# Reading an Interface: Designing a Minibinder Against a NIPSNAP Family Protein

The target is a NIPSNAP family protein from *Microbacterium*; the sequence may be one domain of it. The binder is an 85-residue minibinder.

Target sequence: MPQVTVHLRYEIDPDKLEEFTHYGREWIRLVDKLGGTHHGYFLPSEGDSDEAFALFTFPSLAEYEAYRTASFSDPECVAMFDYARETGCIRRYERRFLAPVLS

Starting binder sequence: SKNMSEKAKKFIEKLQKIFNAFQKVFNAKKDDDDDDDDNEALELLLAEADDLQDEYIMDFDSDSGKEIAKMIQSLKELIWRALAQ

The predicted pose of the binder on its target:
């Protein structure tokens, strides 16, 4: 089964960049914990941008779906969903599935 | 109780739209001449369902929204099983 890379585009509250940075650091670790390989969060530089991006790869779409299912009952993942809701750092996200060319 | 806030009604409408689009793609998938285009459409619908699930969690806590979360998870399973065909 082919690898899948998840591309996330975030619309964030730029006044909450510190909160979003914490969210991203935690999700780098949580994706790794749940079987993925995280390629990093990419934050807006100084200025007016409210866009951020993240990329992570799973060995298959089935393993991606297992990760999603596990994340909704994992206490650390649930705490980060609550954190995003309570801080309001993320206004929305858009997800795309991509075929990686990594070697 | 007020199960059906205005926000929840809009959420359910979005979910129904994704389900209706899934049914159209799934029914067309029985015709073998568009398999690659069908899989791209299914992947997009799966991403939209994931996004809606995350939007729901951000608007409601996970404990208060269990029934709607189950609806989204069931729709995602239909879509991903169709992709695994």
């Amino acid at each position: 089964m082919p690898q899948v890379t998840v591309h996330l585009r975030y619309e964030i509250d730029p006044d909450k960049l510190e909160e979003f940075t914490h969210y991203g650091r935690e999700w780098i670790r949580l994706v790794d914990k749940l079987g993925g390989t995280h390629h990093g969060y990419f934050l807006p530089s100084e200025g007016d941008s409210d866009e951020a991006f993240a990329l992570f790869t799973f060995p298959s779409l089935a393993e991606y779906e297992a990760y999603r299912t596990a994340s909704f009952s994992d206490p650390e993942c649930v705490a980060m969903f609550d954190y995003a809701r309570e801080t309001g750092c993320i206004r929305r996200y858009e997800r795309r599935f991509l075929a990686p060319v990594l070697s | 109780s007020k199960n059906m806030s205005e926000k929840a009604k809009k959420f359910i409408e979005k979910l129904q739209k994704i389900f209706n689009a899934f049914q159209k793609v799934f029914n067309a998938k029985k015709d073998d001449d568009d398999d690659d285009d069908d899989n791209e459409a299914l992947e997009l619908l799966l991403a939209e369902a994931d996004d809606l699930q995350d939007e729901y969690i951000m608007d409601f806590d996970s404990d208060s929204g269990k029934e709607i979360a189950k609806m989204i998870q069931s729709l995602k399973e239909l879509i991903w099983r169709a992709l695994a065909q």

Every pose and every outcome here is computed by a structure prediction model; none is a laboratory measurement.

The target site mixes greasy and charged surface. L61, A62, F72, F81 and F97 offer nonpolar contacts, R68 and R95 bring positive charge, and E65 adds a negative one. Y64 and Y93 are aromatic but can also hydrogen bond.

The binder meets this site with two helices. On helix 2, L46 and A47 lie near the target's F97, D50, D51 and D54 face its arginines, and I57 sits against F72 and F81. On helix 3, K76 pairs with E65, W80 covers A62 and E65, and L83 touches L61.

Each candidate changes the running best design, called the baseline.

## 1. I to N at position 57, M to R at position 58

This candidate ranks far worse, and the starting design remains the baseline. Both positions are on helix 2, where I57 contacts the target's F72 and F81 and M58 contacts Y93. The model gives no reliable pose for the variant, so its new contacts are unknown. A likely reason is that polar N and charged R suit these aromatic neighbors less well than nonpolar side chains do. The pair cannot be split.

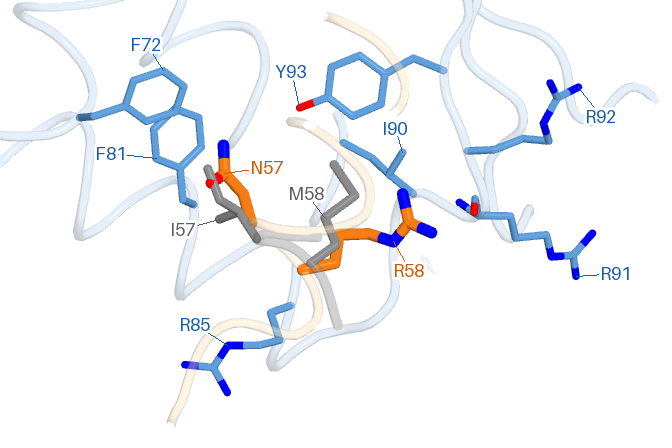
Changes I57N and M58R, laid onto the earlier design's pose, near the target's F72, F81 and Y93; old side chains are gray, new ones orange and target residues blue. These views use one predicted model apiece and draw its polar contacts as dashes; the text counts only contacts that most of the models share.

## 2. D to E at position 51

The change is predicted to diminish binding, so the baseline stands. D51, on helix 2, forms a salt bridge with the target's R95, and its side chain hydrogen bonds to R95's backbone. It also lies against E94. E keeps the negative charge but is longer, so size may be the problem. Without a dependable pose, that remains a guess.

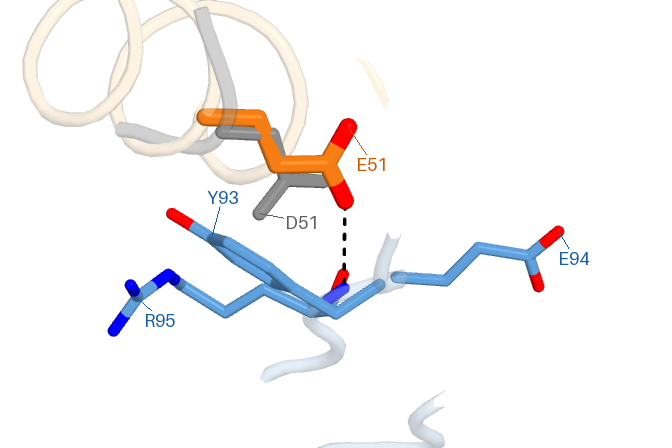
Change D51E beside the target's Y93, E94 and R95.

## 3. D to W at position 61

This candidate comes out behind in the prediction, and the baseline is kept. D61 is in a loop and has no steady contact with the target. W is much larger, aromatic and uncharged, but its placement is uncertain. The contacts do not explain the result.

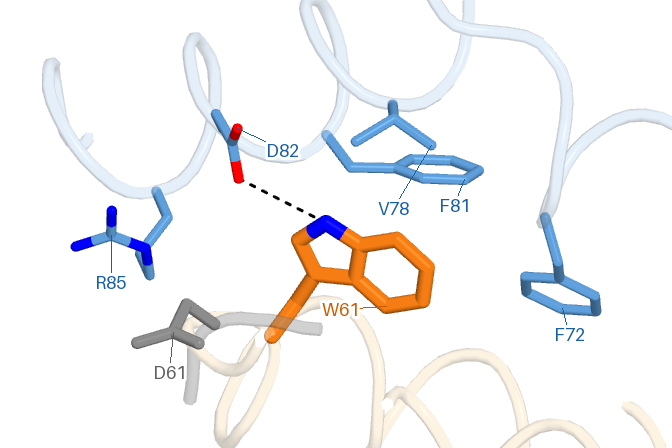
Change D61W in the binder loop, with the target's F72, V78, F81, D82 and R85.

## 4. D to N at position 54, F to V at position 60

Predicted affinity is far lower, and the baseline does not move. D54, on helix 2, forms salt bridges with the target's R68 and R95 and rests against Y93. F60, in a loop, only grazes R85. N is close to D in size but has no charge, so losing the attraction to the arginines may contribute. The variant's pose is too uncertain to check this, and F60V may matter too.

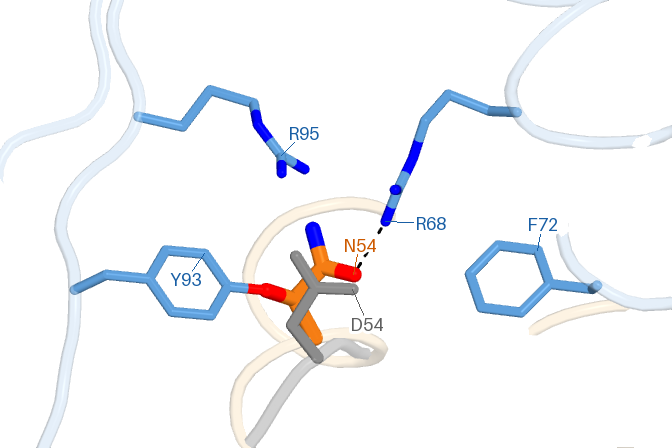
Change D54N near the target's R68, F72, Y93 and R95.

## 5. K to R at position 76

This single change is predicted to boost binding by a large margin, and the baseline now carries R76. On helix 3, K76 forms a salt bridge with the target's E65 while sitting close to the like-charged R68. R76 does the same.

The differences appear on helix 2. D50 now packs against R68, D51 reaches Y93, and E55's side chain hydrogen bonds to Y93's backbone, while D50's own backbone loses its hydrogen bond to R95. R's larger charged group may suit this spot, but the contacts at position 76 do not show why.

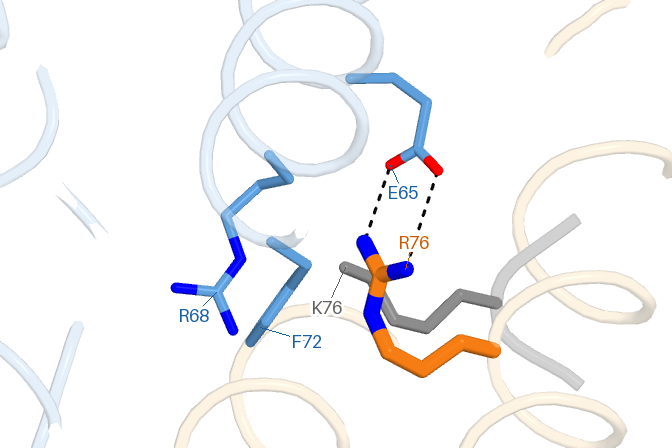
Change K76R near the target's E65, R68 and F72.

## 6. E to D at position 43, I to K at position 57, R to G at position 76

The combination is expected to hurt badly, so the baseline keeps E43, I57 and R76. E43 only skims the target's L61 and F97, I57 packs against F72, and R76 holds its salt bridge with E65. G has no side chain with which to make that bridge, and K puts a charge beside an aromatic ring. Either could contribute, but the changes come together and the pose is unreliable.

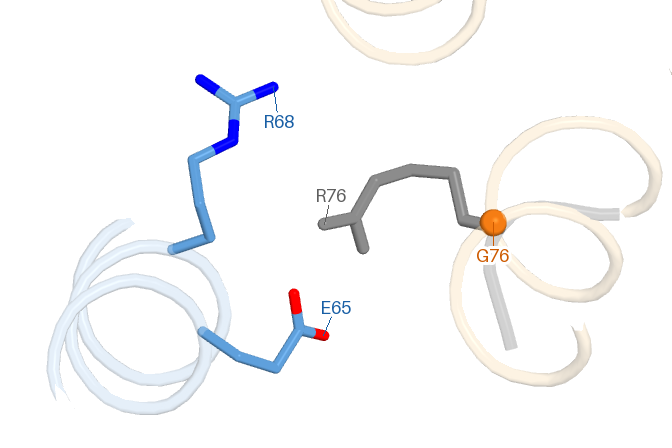
Change R76G, laid onto the earlier design's pose, near the target's E65 and R68.

## 7. A to E at position 47

This candidate ranks far worse, leaving the baseline unchanged. A47 is a small helix 2 residue lying against the target's R95 and F97. E could in principle attract R95, but it is also bulkier and places a charge near F97. Size and polarity are therefore plausible causes, though no trustworthy pose shows where E goes.

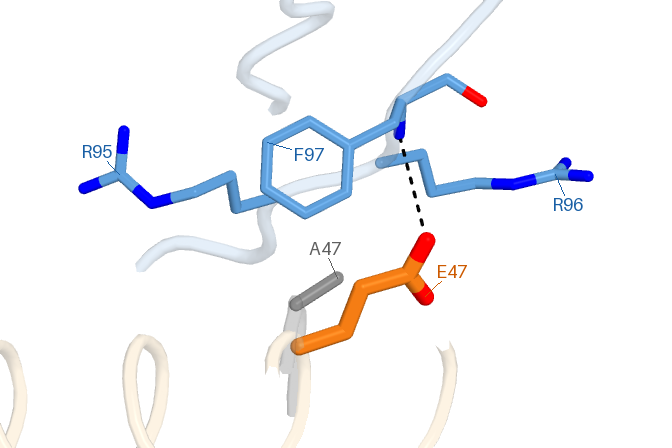
Change A47E near the target's R95, R96 and F97.

## 8. E to D at position 43, D to P at position 50

Predicted affinity is much lower for this pair, and the baseline holds. E43 makes only marginal contact, whereas D50 hydrogen bonds to the target's Y64 and forms salt bridges with R68 and R95. P cannot replace those charged interactions, which may explain part of the drop. E43D is not isolated, and the new pose is not dependable.

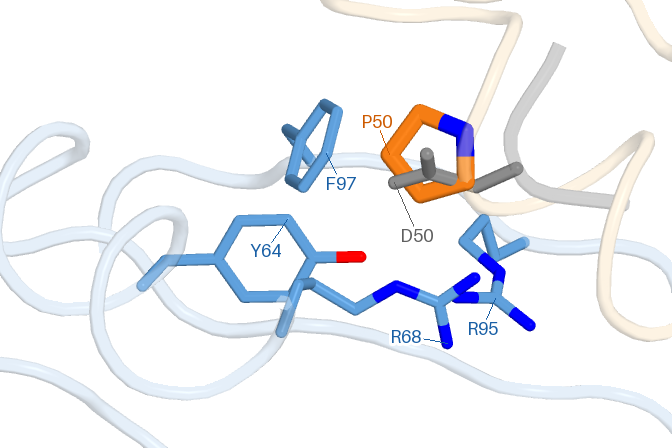
Change D50P, laid onto the earlier design's pose, near the target's Y64, R68, R95 and F97.

## 9. D to N at position 50, W to L at position 80

Together these changes come out ahead in the prediction, and the baseline now carries N50 and L80. D50 gives up its hydrogen bond to the target's Y64 and its salt bridges with R68 and R95. N50 instead hydrogen bonds to E65, while its backbone hydrogen bonds to R68. On helix 3, W80 packs against L61, A62 and E65; L80 keeps only E65.

The pose also shifts. D54 gains a hydrogen bond to Y93 and Y56 reaches F72, but A47 loses R95 and F97. Neutral N may sit more easily than D beside negative E65, but neither change can be credited alone.

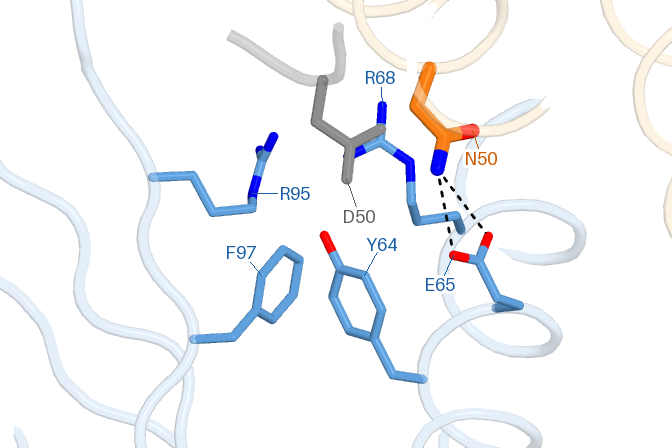
Change D50N near the target's Y64, E65, R68, R95 and F97.

## 10. I to K at position 57, I to V at position 72, L to M at position 80

This trio is predicted to diminish binding sharply, and the baseline stays put. I57 packs against the target's F72 and F81, I72 on helix 3 also meets F72, and L80 touches E65. V and M remain nonpolar, whereas K brings a charge to the aromatic pocket. That makes K a reasonable suspect, but the lack of a reliable pose leaves the blame shared.

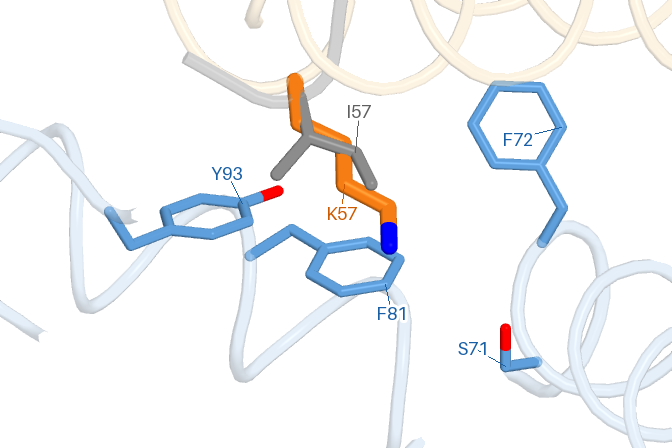
Change I57K, laid onto the earlier design's pose, near the target's S71, F72, F81 and Y93.

## 11. I to Y at position 57

This candidate ranks worse, so I57 remains in the baseline. Y57 still packs against the target's F72 and F81, just as I57 does. Elsewhere, N50 gains a hydrogen bond to R68 and D51 a salt bridge with R95. These contacts do not explain the decline; an aromatic residue next to aromatic residues is no guarantee of a better prediction.

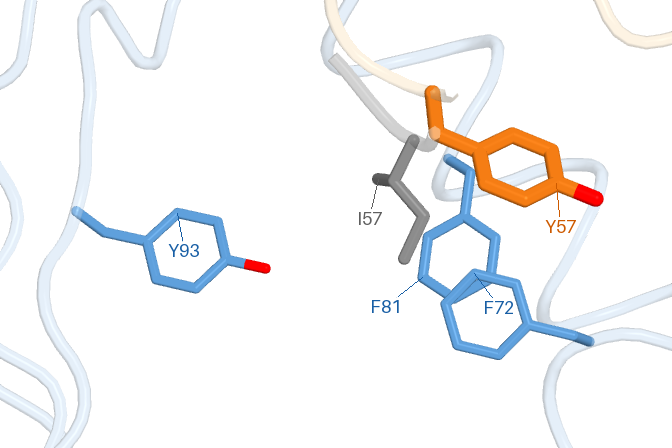
Change I57Y near the target's F72, F81 and Y93.

## 12. I to Y at position 57, Q to M at position 73

The pair falls behind the baseline, which is retained. Y57 now hydrogen bonds to the target's S71 and keeps F81, but loses F72. On helix 3, Q73's side chain hydrogen bonds to T69's backbone and packs against T69 and F72; M73 keeps only F72. Losing polar contact at position 73 may matter, but Y57 already ranks worse alone, so this pair does not reveal the effect of M73.

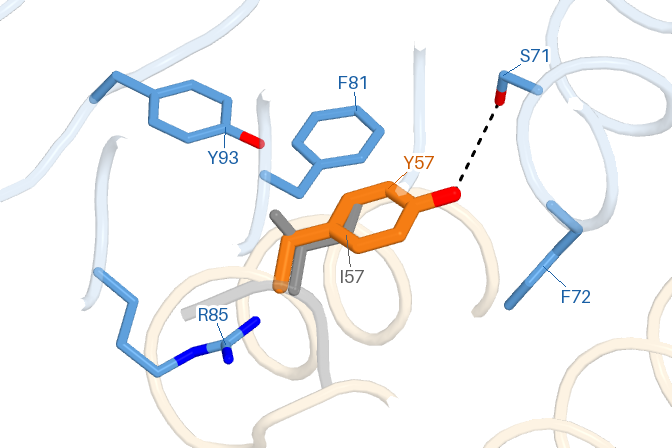
Change I57Y near the target's S71, F72, F81, R85 and Y93.

## 13. N to H at position 50, Y to W at position 56, Q to M at position 73

The three changes together are predicted to boost binding, and the baseline now has H50, W56 and M73. N50 packs against the target's R68 and hydrogen bonds to E65. H50 packs against Y64, E65, R68 and R95, and hydrogen bonds to E65 and R68. By contrast, W56 loses Y56's contact with F72, and M73 only brushes T69.

In the shifted pose, E43 meets F97, L44 meets R96 and L46 meets L61, while D54 loses its hydrogen bond to Y93. H's aromatic yet polar ring may suit this mixed patch, but this candidate does not isolate it.

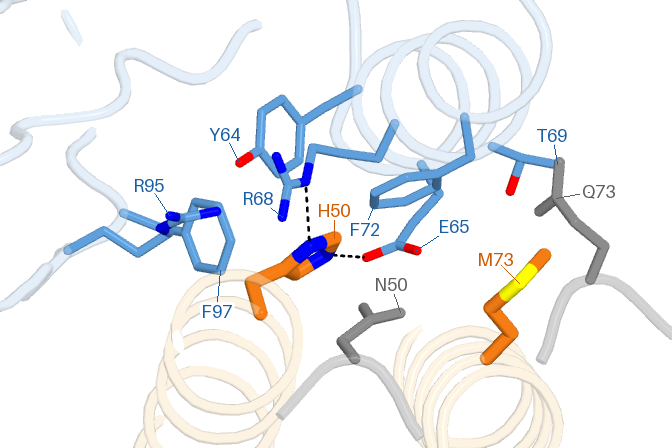
Changes N50H and Q73M near the target's Y64, E65, R68, T69, F72, R95 and F97.

## 14. E to A at position 40, S to D at position 74

The prediction barely distinguishes this candidate from the baseline, which is kept. E40 on helix 2 and S74 on helix 3 make no steady contact with the target, before or after the changes. Their distance from the interface is a simple likely reason for the small effect.

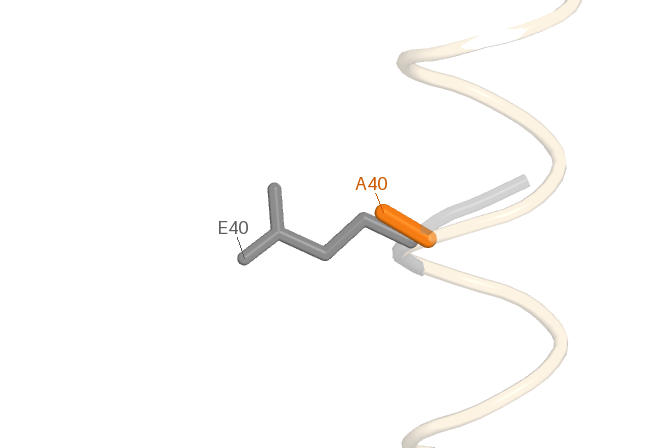
Change E40A on binder helix 2, with no target residue close enough to be drawn.

## 15. M to L at position 58, Q to D at position 85

This pair ranks level with the baseline, so M58 and Q85 stay. M58 packs against the target's Y93; L58 keeps that contact and adds A84 and I90. Position 85 has no steady target contact with either residue. H50's backbone does lose its hydrogen bond to R68. Both M and L are nonpolar, which may be why the exchange is tolerated.

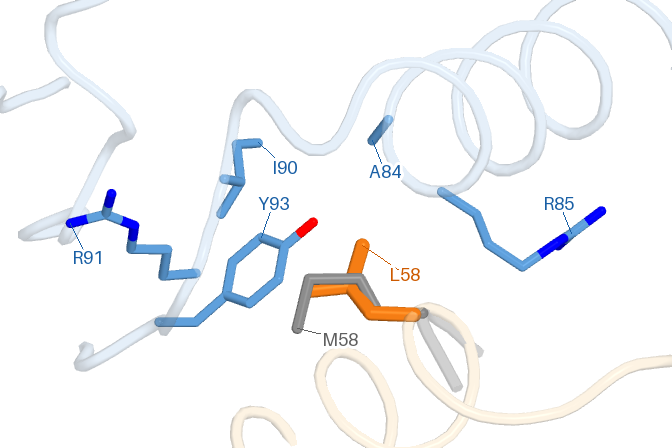
Change M58L near the target's A84, R85, I90, R91 and Y93.

## 16. H to N at position 50

Predicted affinity is far lower, and H50 stays in the baseline. This change tests the position alone. N50 still hydrogen bonds to the target's E65 and R68, but packs only against R68, losing Y64, E65 and R95. As the pose shifts, E43 loses F97, L44 loses R96 and L46 loses L61. The smaller, nonaromatic side chain probably covers this patch less well.

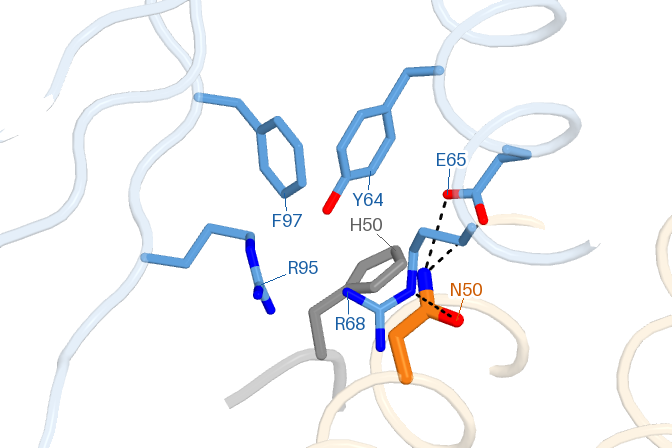
Change H50N near the target's Y64, E65, R68, R95 and F97.

## 17. D to N at position 51

This single change is expected to hurt by a large margin, so D51 remains. N51's side chain keeps its hydrogen bond to the backbone of the target's R95 and still packs against E94. It loses the salt bridge with R95 and the contact with Y93, while E43 and L44 lose F97 and R96. Missing negative charge is the likeliest reason, since N and D are similar in size.

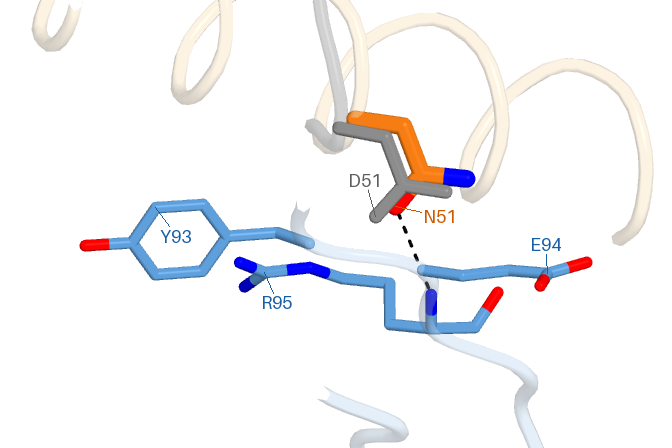
Change D51N near the target's Y93, E94 and R95.

## 18. D to P at position 51, D to Q at position 54

The pair ranks far worse, and the baseline again stands. D51 forms a salt bridge with the target's R95, while D54 does so with both R68 and R95. Neither P nor Q carries a negative charge, so weaker attraction to the arginines is a plausible cause. The pose is unreliable, and the two effects cannot be separated.

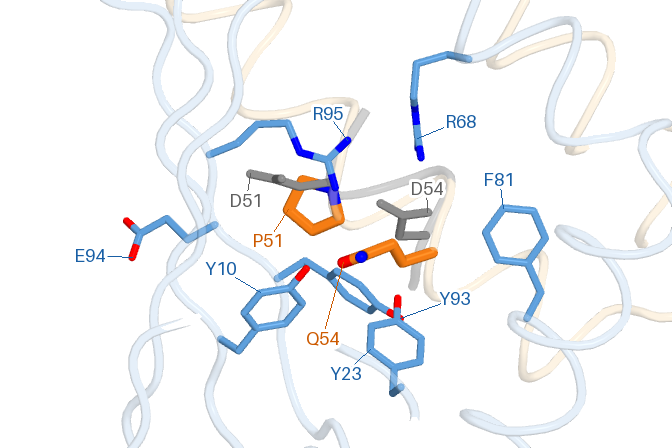
Changes D51P and D54Q, laid onto the earlier design's pose, near the target's R68, Y93, E94 and R95.

## 19. H to N at position 50, I to Y at position 57, A to L at position 84

This candidate is predicted to match the baseline closely, so the baseline is unchanged. N50 hydrogen bonds to the target's E65 and R68 but loses Y64, and Y57 keeps F72 and F81. On helix 3, A84 has no steady contact, whereas L84 reaches M1. That added nonpolar contact may offset losses elsewhere, but the combination cannot prove it.

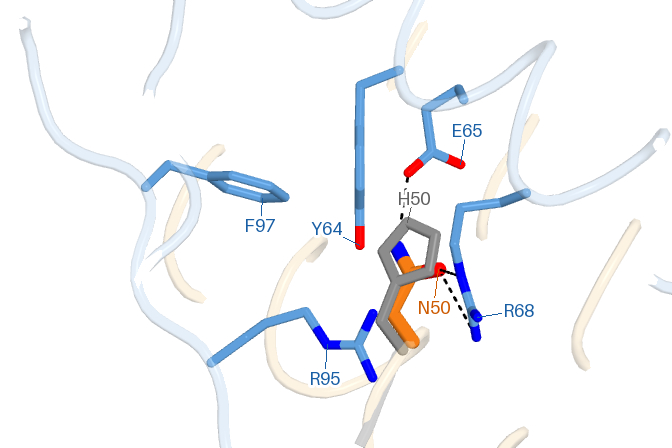
Change H50N near the target's Y64, E65, R68, R95 and F97.

## The overall best design

The best-ranked design is the baseline set by the candidate with H50, W56 and M73. It also carries R76 and L80, and its predicted affinity is far higher than the starting design's.

Final binder sequence: SKNMSEKAKKFIEKLQKIFNAFQKVFNAKKDDDDDDDDNEALELLLAEAHDLQDEWIMDFDSDSGKEIAKMIMSLRELILRALAQ

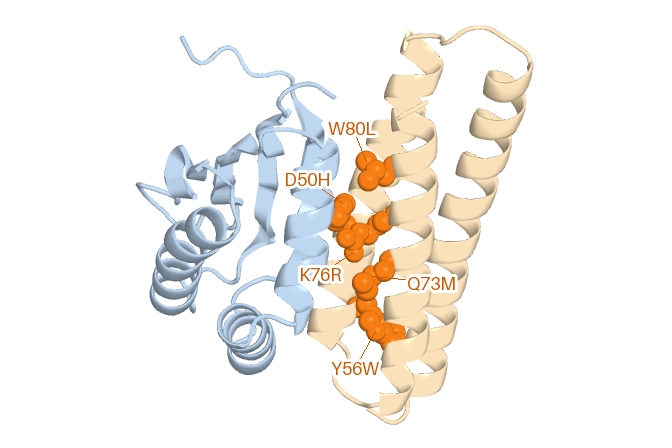
The whole final complex, with the target pale blue, the binder pale orange and side chains that differ from the start shown as orange spheres.

## What this target wants from a binder

The predictions favor a helix 2 that combines negative charge with nonpolar contact. Position 51 wants D: the longer E ranks worse, and neutral N far worse. Position 54 also appears to want D for R68 and R95, although N and Q are tried there only alongside other changes.

At position 50, H serves the mixed patch of Y64, E65, R68 and R95 well. Replacing it with N alone is costly, yet N does about as well when Y57 and L84 accompany it, so context matters.

Position 47 favors small A over E beside F97. Position 57 favors nonpolar I against F72 and F81; Y alone ranks worse, while K and N appear only in losing combinations. Position 58 seems to accept M or L near Y93.

On helix 3, position 76 favors R over K opposite E65. L at position 80 belongs to a successful pair, so its own value is unproven, as is that of W56 and M73.

Avoid removing negative charge facing R68 and R95, or placing charge against F72, F81 and F97. Do not assume that a matching charge or an extra contact is enough: D to E at position 51 and I to Y at position 57 both argue otherwise.